# Shaping a nanobody against nephrocystin 1

A glutamate stands out on one helix of nephrocystin 1 (from Boreoeutheria), offering a negative charge beside a patch of leucines. A binder at this site meets polar and hydrophobic chemistry side by side.

Target sequence: MLARRQRDPLQALRRRNQELKQQVDSLLSESQLKEALEPNKRQHIYQRCIQLKQAIDENKNALQKLSKADESAPVANYNQRKEEEHTLLDKLTQQLQGLAVTISRENITEYASFLPFFFLF

Starting nanobody: QWQLVESGGGLVQAGGSLRLSCTASGFTFSAVLMGWYRQTAGNEREWVAFIFKSGSTAYADSVKGRFTISRDNAKNTVYLQMNSLKPEDTAVYYCAAFNFREARSSWGQGTPVTVSS

In silico complex, binder last:
């Protein structure tokens, strides 16, 4: 007989968000910032920013679905925990936006379609 | 709030030297990346140099070997020593401070530098 294991979808999403946080933090390291300043290396930092932004947006969407399903949530502080994850994802978006603006110093047109999606202030 | 004030700009002949200063207030100076940018009329702002909180530096190719960025954390001041100046170095020079982890930045008002032949 299979033992049922109850998974907390919010906790799984928090774990994914912590992984995203670690990846964004790595991009903000001194060595990565120096690489982003070199013209022949900055394109893969760019692609990495786009990939991370997409993953953040996927997790924002997943978090929103939990909010709709959990209006009468039975666990204390559940809504506070969800709000903490929204705040984290917003901060990660702002950090990526700051990096993207800084590395686009020479040709803003090349990043034009990218920058409006990062325009969270 | 974060404030940055540049000084030291002026008129100088080609081959000469100038030292720019930027004094910061309103934040923990030792915790930020400091940089210099420049802008010529009709063009976008161009990155010149960074100095990281570790003291490590990076330079644009156009200024390597001629410009030196340094910081004095006790005086909340970043410097740009500009040697072997060329007419192409004529620009308004801006000081900038960045804390990417807090998603914060600030810019000074700029100090004009003119290099005559």

Residues are numbered sequentially along each chain, without an antibody numbering scheme. All structures and binding changes here come from computational prediction rather than measurement.

At the start, the binder's framework W47 and CDR2 F50 rest against target L37, with F50 also reaching target T102. Further along CDR2, F52 lies across target E30, L33 and K34, while S54 and S56 hydrogen-bond to target E30 and K34, respectively. In CDR3, F100 sits among the leucines, R101 forms a salt bridge with target D25 and a backbone hydrogen bond to target Q95, and A103 meets target Q94 and Q95. Each mutant is made from, and compared with, the best design so far, called the reference.

## 1. S54N

With S54N, the binder is predicted to underperform the reference by a wide margin. The CDR2 serine hydrogen-bonds to target E30. Asparagine can also donate hydrogen bonds, but this mutant cannot be placed reliably on the target. The short reach of the hydroxyl may matter more than polarity alone, and serine stays.

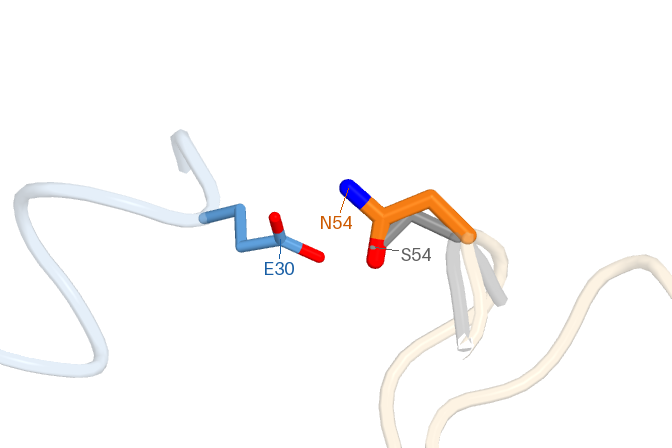
S54N overlaid on the earlier design's pose, with the old side chain in gray, the new one in orange and target E30 in blue. These views use one predicted model apiece and draw its polar contacts as dashes; the text follows the consensus of the predictions, so the two can differ.

## 2. F100R

Carrying F100R, the binder forms a weaker predicted interaction than the reference. The CDR3 phenylalanine nestles among target L28, L33, G98, L99 and T102. Arginine retains target L28 and L33 and hydrogen-bonds to the L28 backbone, but gives up the rest, and binder R101 loses its salt bridge to target D25. A charged group probably suits this largely hydrophobic patch poorly. The replacement is dropped.

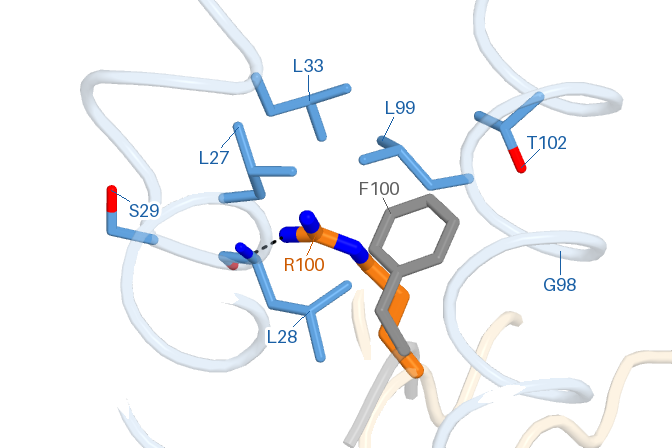
F100R with nearby target residues, including L28, L33, L99 and T102.

## 3. F52N

F52N is expected to give a much worse binder. The CDR2 ring covers target E30, L33 and K34, whereas the asparagine mutant has no dependable bound arrangement. Even glutamate and lysine have hydrocarbon stems, which a small polar amide probably covers less well than a ring. Phenylalanine stays.

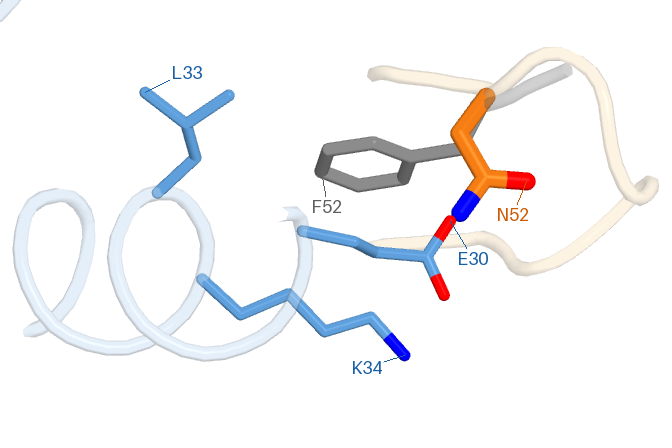
F52N laid onto the earlier design's pose beside target E30, L33 and K34.

## 4. T57S

The T57S mutant performs about like the reference in the prediction. This CDR2 threonine only grazes target K34, and serine makes no lasting contact. The missing methyl group appears to contribute little, and the reference is unchanged.

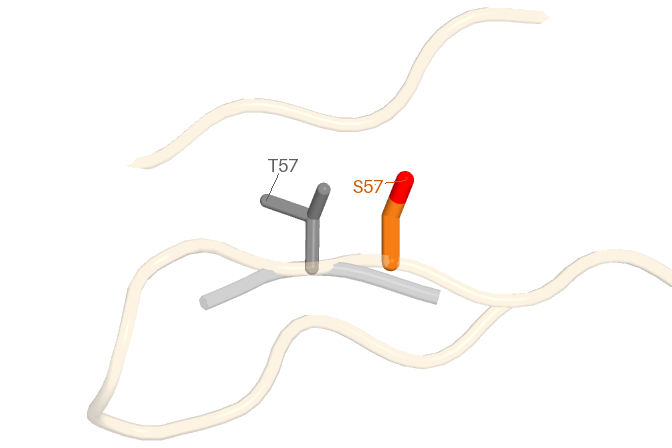
T57S, with no target residue close enough to be drawn.

## 5. F98I

With F98I, the modelled interaction is stronger than that of the reference. At this CDR3 position, an aromatic ring gives way to a smaller, branched side chain. Both merely brush target T102, so the contacts do not explain the gain. F98I is carried forward.

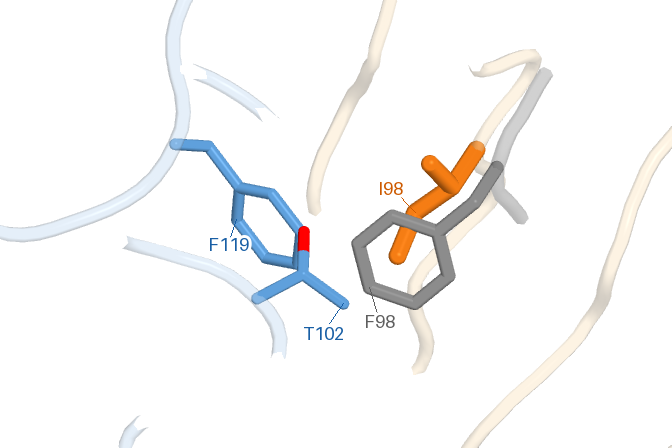
F98I with target T102 and F119.

## 6. F50W

The prediction for F50W is that it probably binds better. Tryptophan keeps this CDR2 position against target L37 and T102 and extends to target L33, while binder S56 gains a hydrogen bond to target E30. The larger ring plausibly buries more of the leucine-rich surface. The reference now carries F50W/F98I.

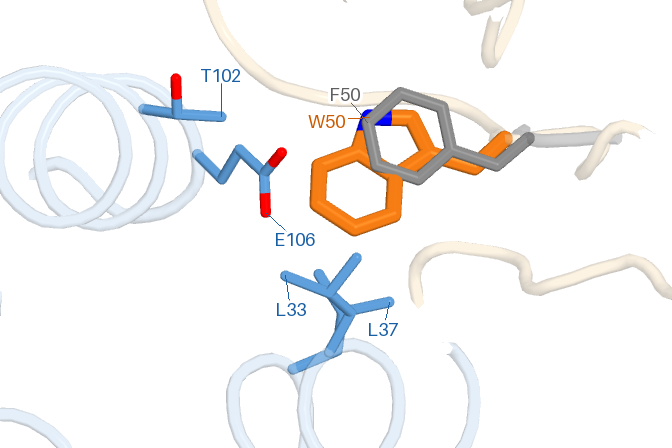
F50W among target L33, L37, T102 and E106.

## 7. A103M

In the calculation, A103M falls far short of the reference. The CDR3 alanine now rests against target Q94, and methionine reaches target K91 and Q95 as well. However, the binder shifts, separating its W50 from target L33 and breaking the bond from its S56 to target E30. The longer side chain may fit only by displacing the binder, so extra local contact need not help. Alanine stays.

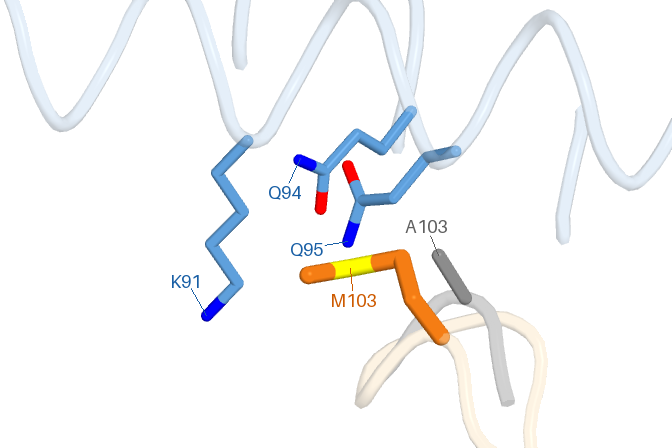
A103M beside target K91, Q94 and Q95.

## 8. A58M

Carrying A58M, the binder roughly matches the reference in predicted strength. The CDR2 alanine hardly reaches target L37, whereas methionine lies against target K34 and L37. Meanwhile, binder S56 loses its hydrogen bond to target E30. The gain and loss may cancel, or both may be minor. The replacement is not kept.

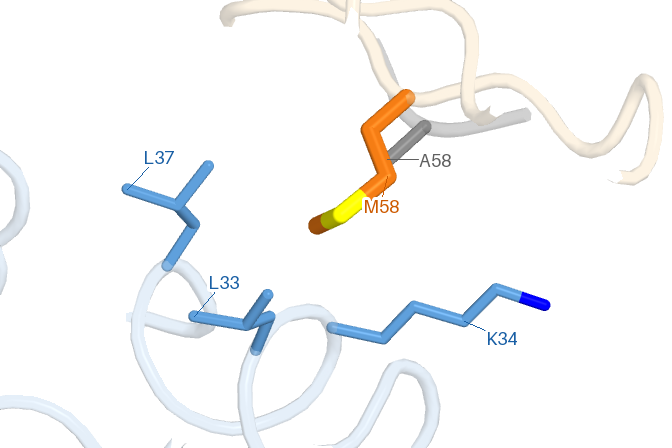
A58M with target L33, K34 and L37.

## 9. W50I/F52N

W50I/F52N is predicted to make a far worse binder. These CDR2 rings together cover target E30, L33, K34, L37 and T102, and without them no trustworthy placement emerges. F52N alone is already very damaging in the starting design and could suffice here, so the effect of W50I is unresolved. Both rings stay.

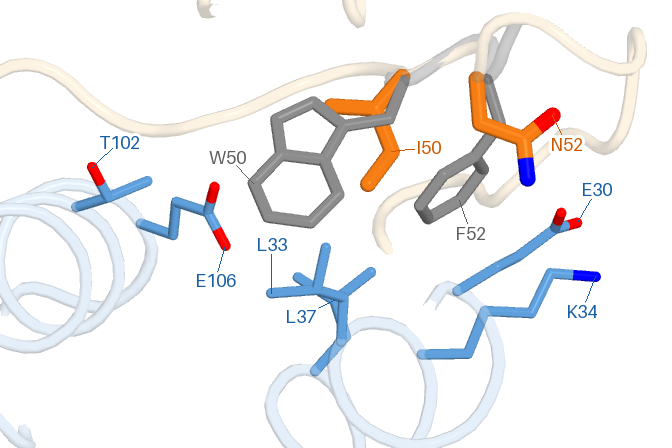
W50I/F52N superimposed on the earlier design's pose, with target E30, L33, K34, L37, T102 and E106.

## 10. A103G

As modelled, A103G underperforms the reference. Alanine sets its methyl group against target Q94, while glycine only skims target Q94 and Q95 and may also loosen CDR3. Taken with A103M, this suggests that the position needs a side chain, but a small one. Alanine is retained.

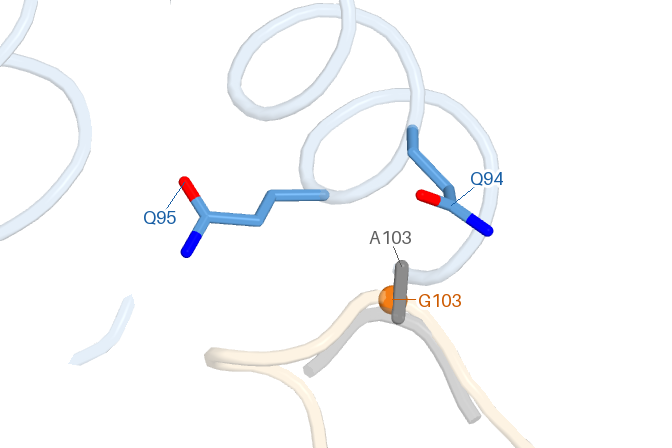
A103G next to target Q94 and Q95.

## 11. I98V/A103M

With I98V/A103M, the computed interaction is far weaker than that of the reference. In CDR3, neither isoleucine nor valine at 98 holds a consistent target contact, while methionine at 103 adds target Q95 to Q94. The binder shifts again. Its F100 gains a backbone hydrogen bond to target Q95 but leaves target L99, and its W50 and S56 lose target L33 and E30, respectively. A103M alone does similar harm, making it the likely cause. Neither replacement is kept.

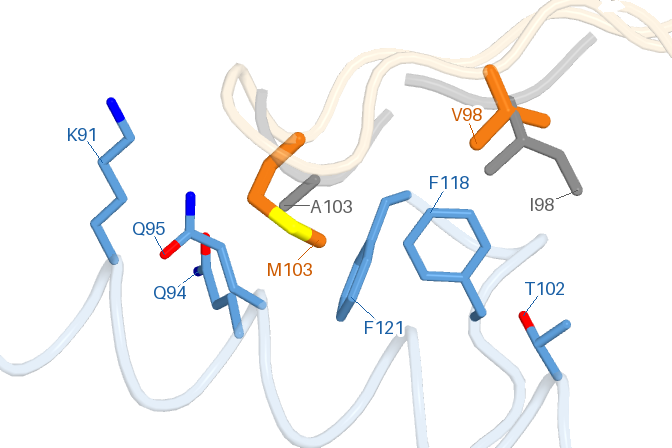
I98V/A103M with target residues including K91, Q94, Q95 and T102.

## 12. S54A/T57I

S54A/T57I probably binds less well, according to the prediction. Alanine at 54 cannot make the serine's hydrogen bond to target E30, while isoleucine at 57, like threonine, only grazes target K34. The missing hydroxyl is the more plausible explanation, although these CDR2 replacements are not tested separately. The reference stands.

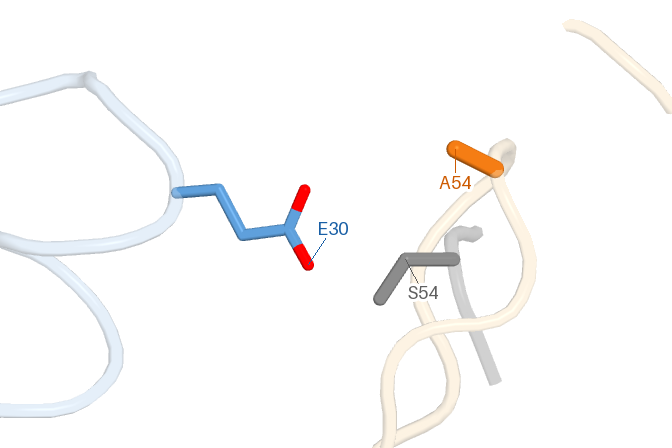
S54A beside target E30.

## 13. F52W

The F52W mutant is predicted to trail the reference by a long way. Tryptophan meets target E30, L33 and K34 just as phenylalanine does, but its CDR2 neighbour W50 loses target L33. The two large rings may crowd each other, though the contacts hardly account for so large a drop. Phenylalanine stays, favored over both a smaller polar residue and a larger aromatic one.

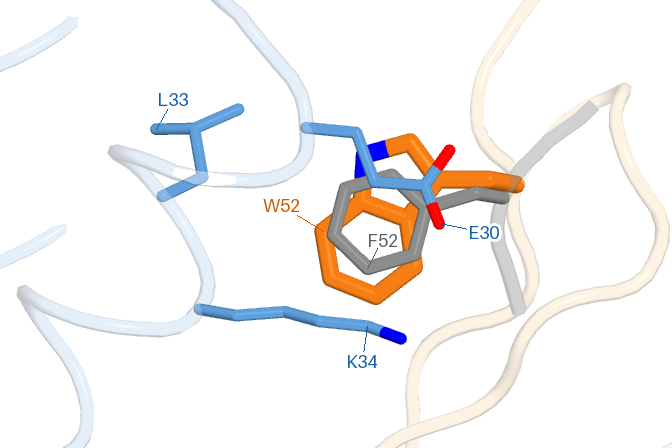
F52W with target E30, L33 and K34.

## 14. S54Y/T57F

Carrying S54Y/T57F, the binder is expected to hold the target more weakly than the reference does. Despite its hydroxyl, tyrosine at 54 loses the bond to target E30 and finds no stable partner. Position 57 still only brushes target K34, and binder S56 loses its hydrogen bond to that lysine. Disturbed CDR2 hydrogen bonding probably explains the decline, but neither replacement can be singled out. Both are dropped.

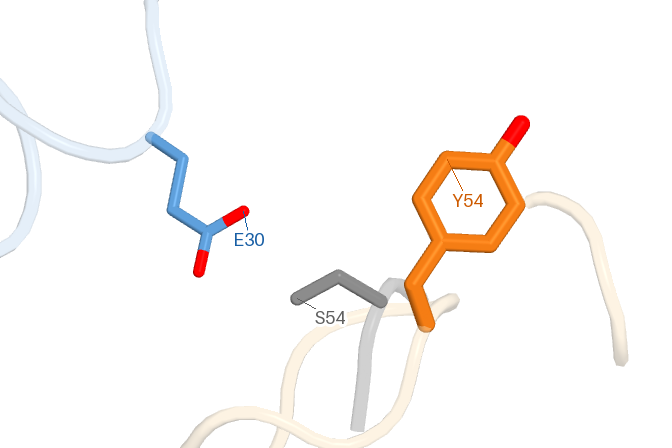
S54Y near target E30.

## 15. A31E/F100M

A31E/F100M is predicted to give a better binder. Position 31, in CDR1, has no persistent target contact before or after. In CDR3, methionine keeps the phenylalanine's contacts with target L28, L33, L99 and T102, though not G98. Binder W50 trades target L33 for R105, and the binder's framework W107 gains contact with target E106.

A flexible hydrophobic chain may satisfy the leucine patch while letting the binder settle against the neighbouring target loop. The new glutamate could also act through longer-range electrostatics, so the credit belongs to the pair. Both are carried forward.

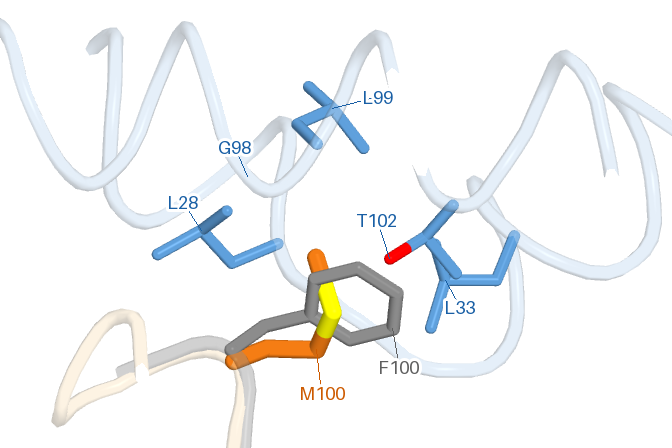
F100M among target L28, L33, G98, L99 and T102.

## 16. W50V

In the prediction, W50V greatly underperforms the reference. The CDR2 tryptophan spans target L37, T102 and R105, whereas valine scarcely reaches target L37. The binder moves, and its Y37 and W107 leave target E106 while its M100 leaves target T102. A new hydrogen bond from binder Y37 to the target T102 backbone and contact between binder E46 and target R105 do not compensate. Valine seems too small to bridge these target segments, so tryptophan stays.

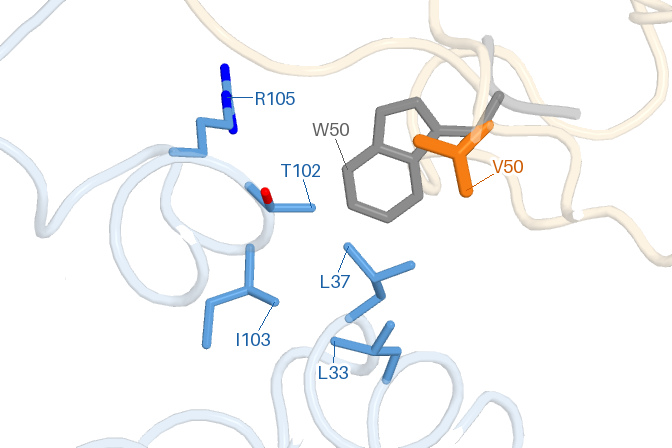
W50V with target L33, L37, T102, I103 and R105.

## What this target wants from a binder

The best design overall is A31E/F50W/F98I/F100M. It is predicted to bind far better than the start, and its interface is modelled with confidence.

Final nanobody: QWQLVESGGGLVQAGGSLRLSCTASGFTFSEVLMGWYRQTAGNEREWVAWIFKSGSTAYADSVKGRFTISRDNAKNTVYLQMNSLKPEDTAVYYCAAINMREARSSWGQGTPVTVSS

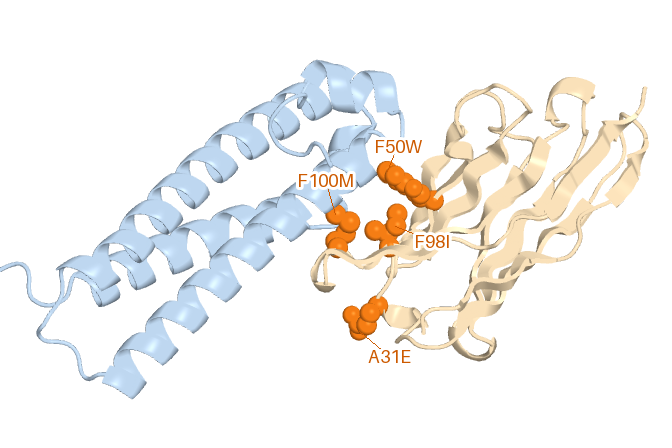
The whole final complex, with the target in pale blue, the binder in pale orange and the side chains of A31E/F50W/F98I/F100M as orange spheres.

The predictions favor hydrophobic side chains sized to each binder position. They prefer tryptophan at 50 against target L37, T102 and R105, phenylalanine at 52 across target E30, L33 and K34, and alanine at 103 beside target Q94 and Q95. The leucine patch suits a nonpolar residue at 100, with methionine favored in combination with A31E. Isoleucine at 98 also helps, for reasons the contacts leave open.

Around this core, the favored design keeps serines at 54 and 56 to hydrogen-bond with target E30 and K34, and a backbone hydrogen bond between its R101 and target Q95. The binder's framework takes part too, with W47 against target L37 and R105, and Y37 and W107 against target E106.

The predictions argue against shrinking the ring at 50, making 52 either small and polar or bulkier, replacing serine at 54, putting arginine at 100, and lengthening or removing the side chain at 103.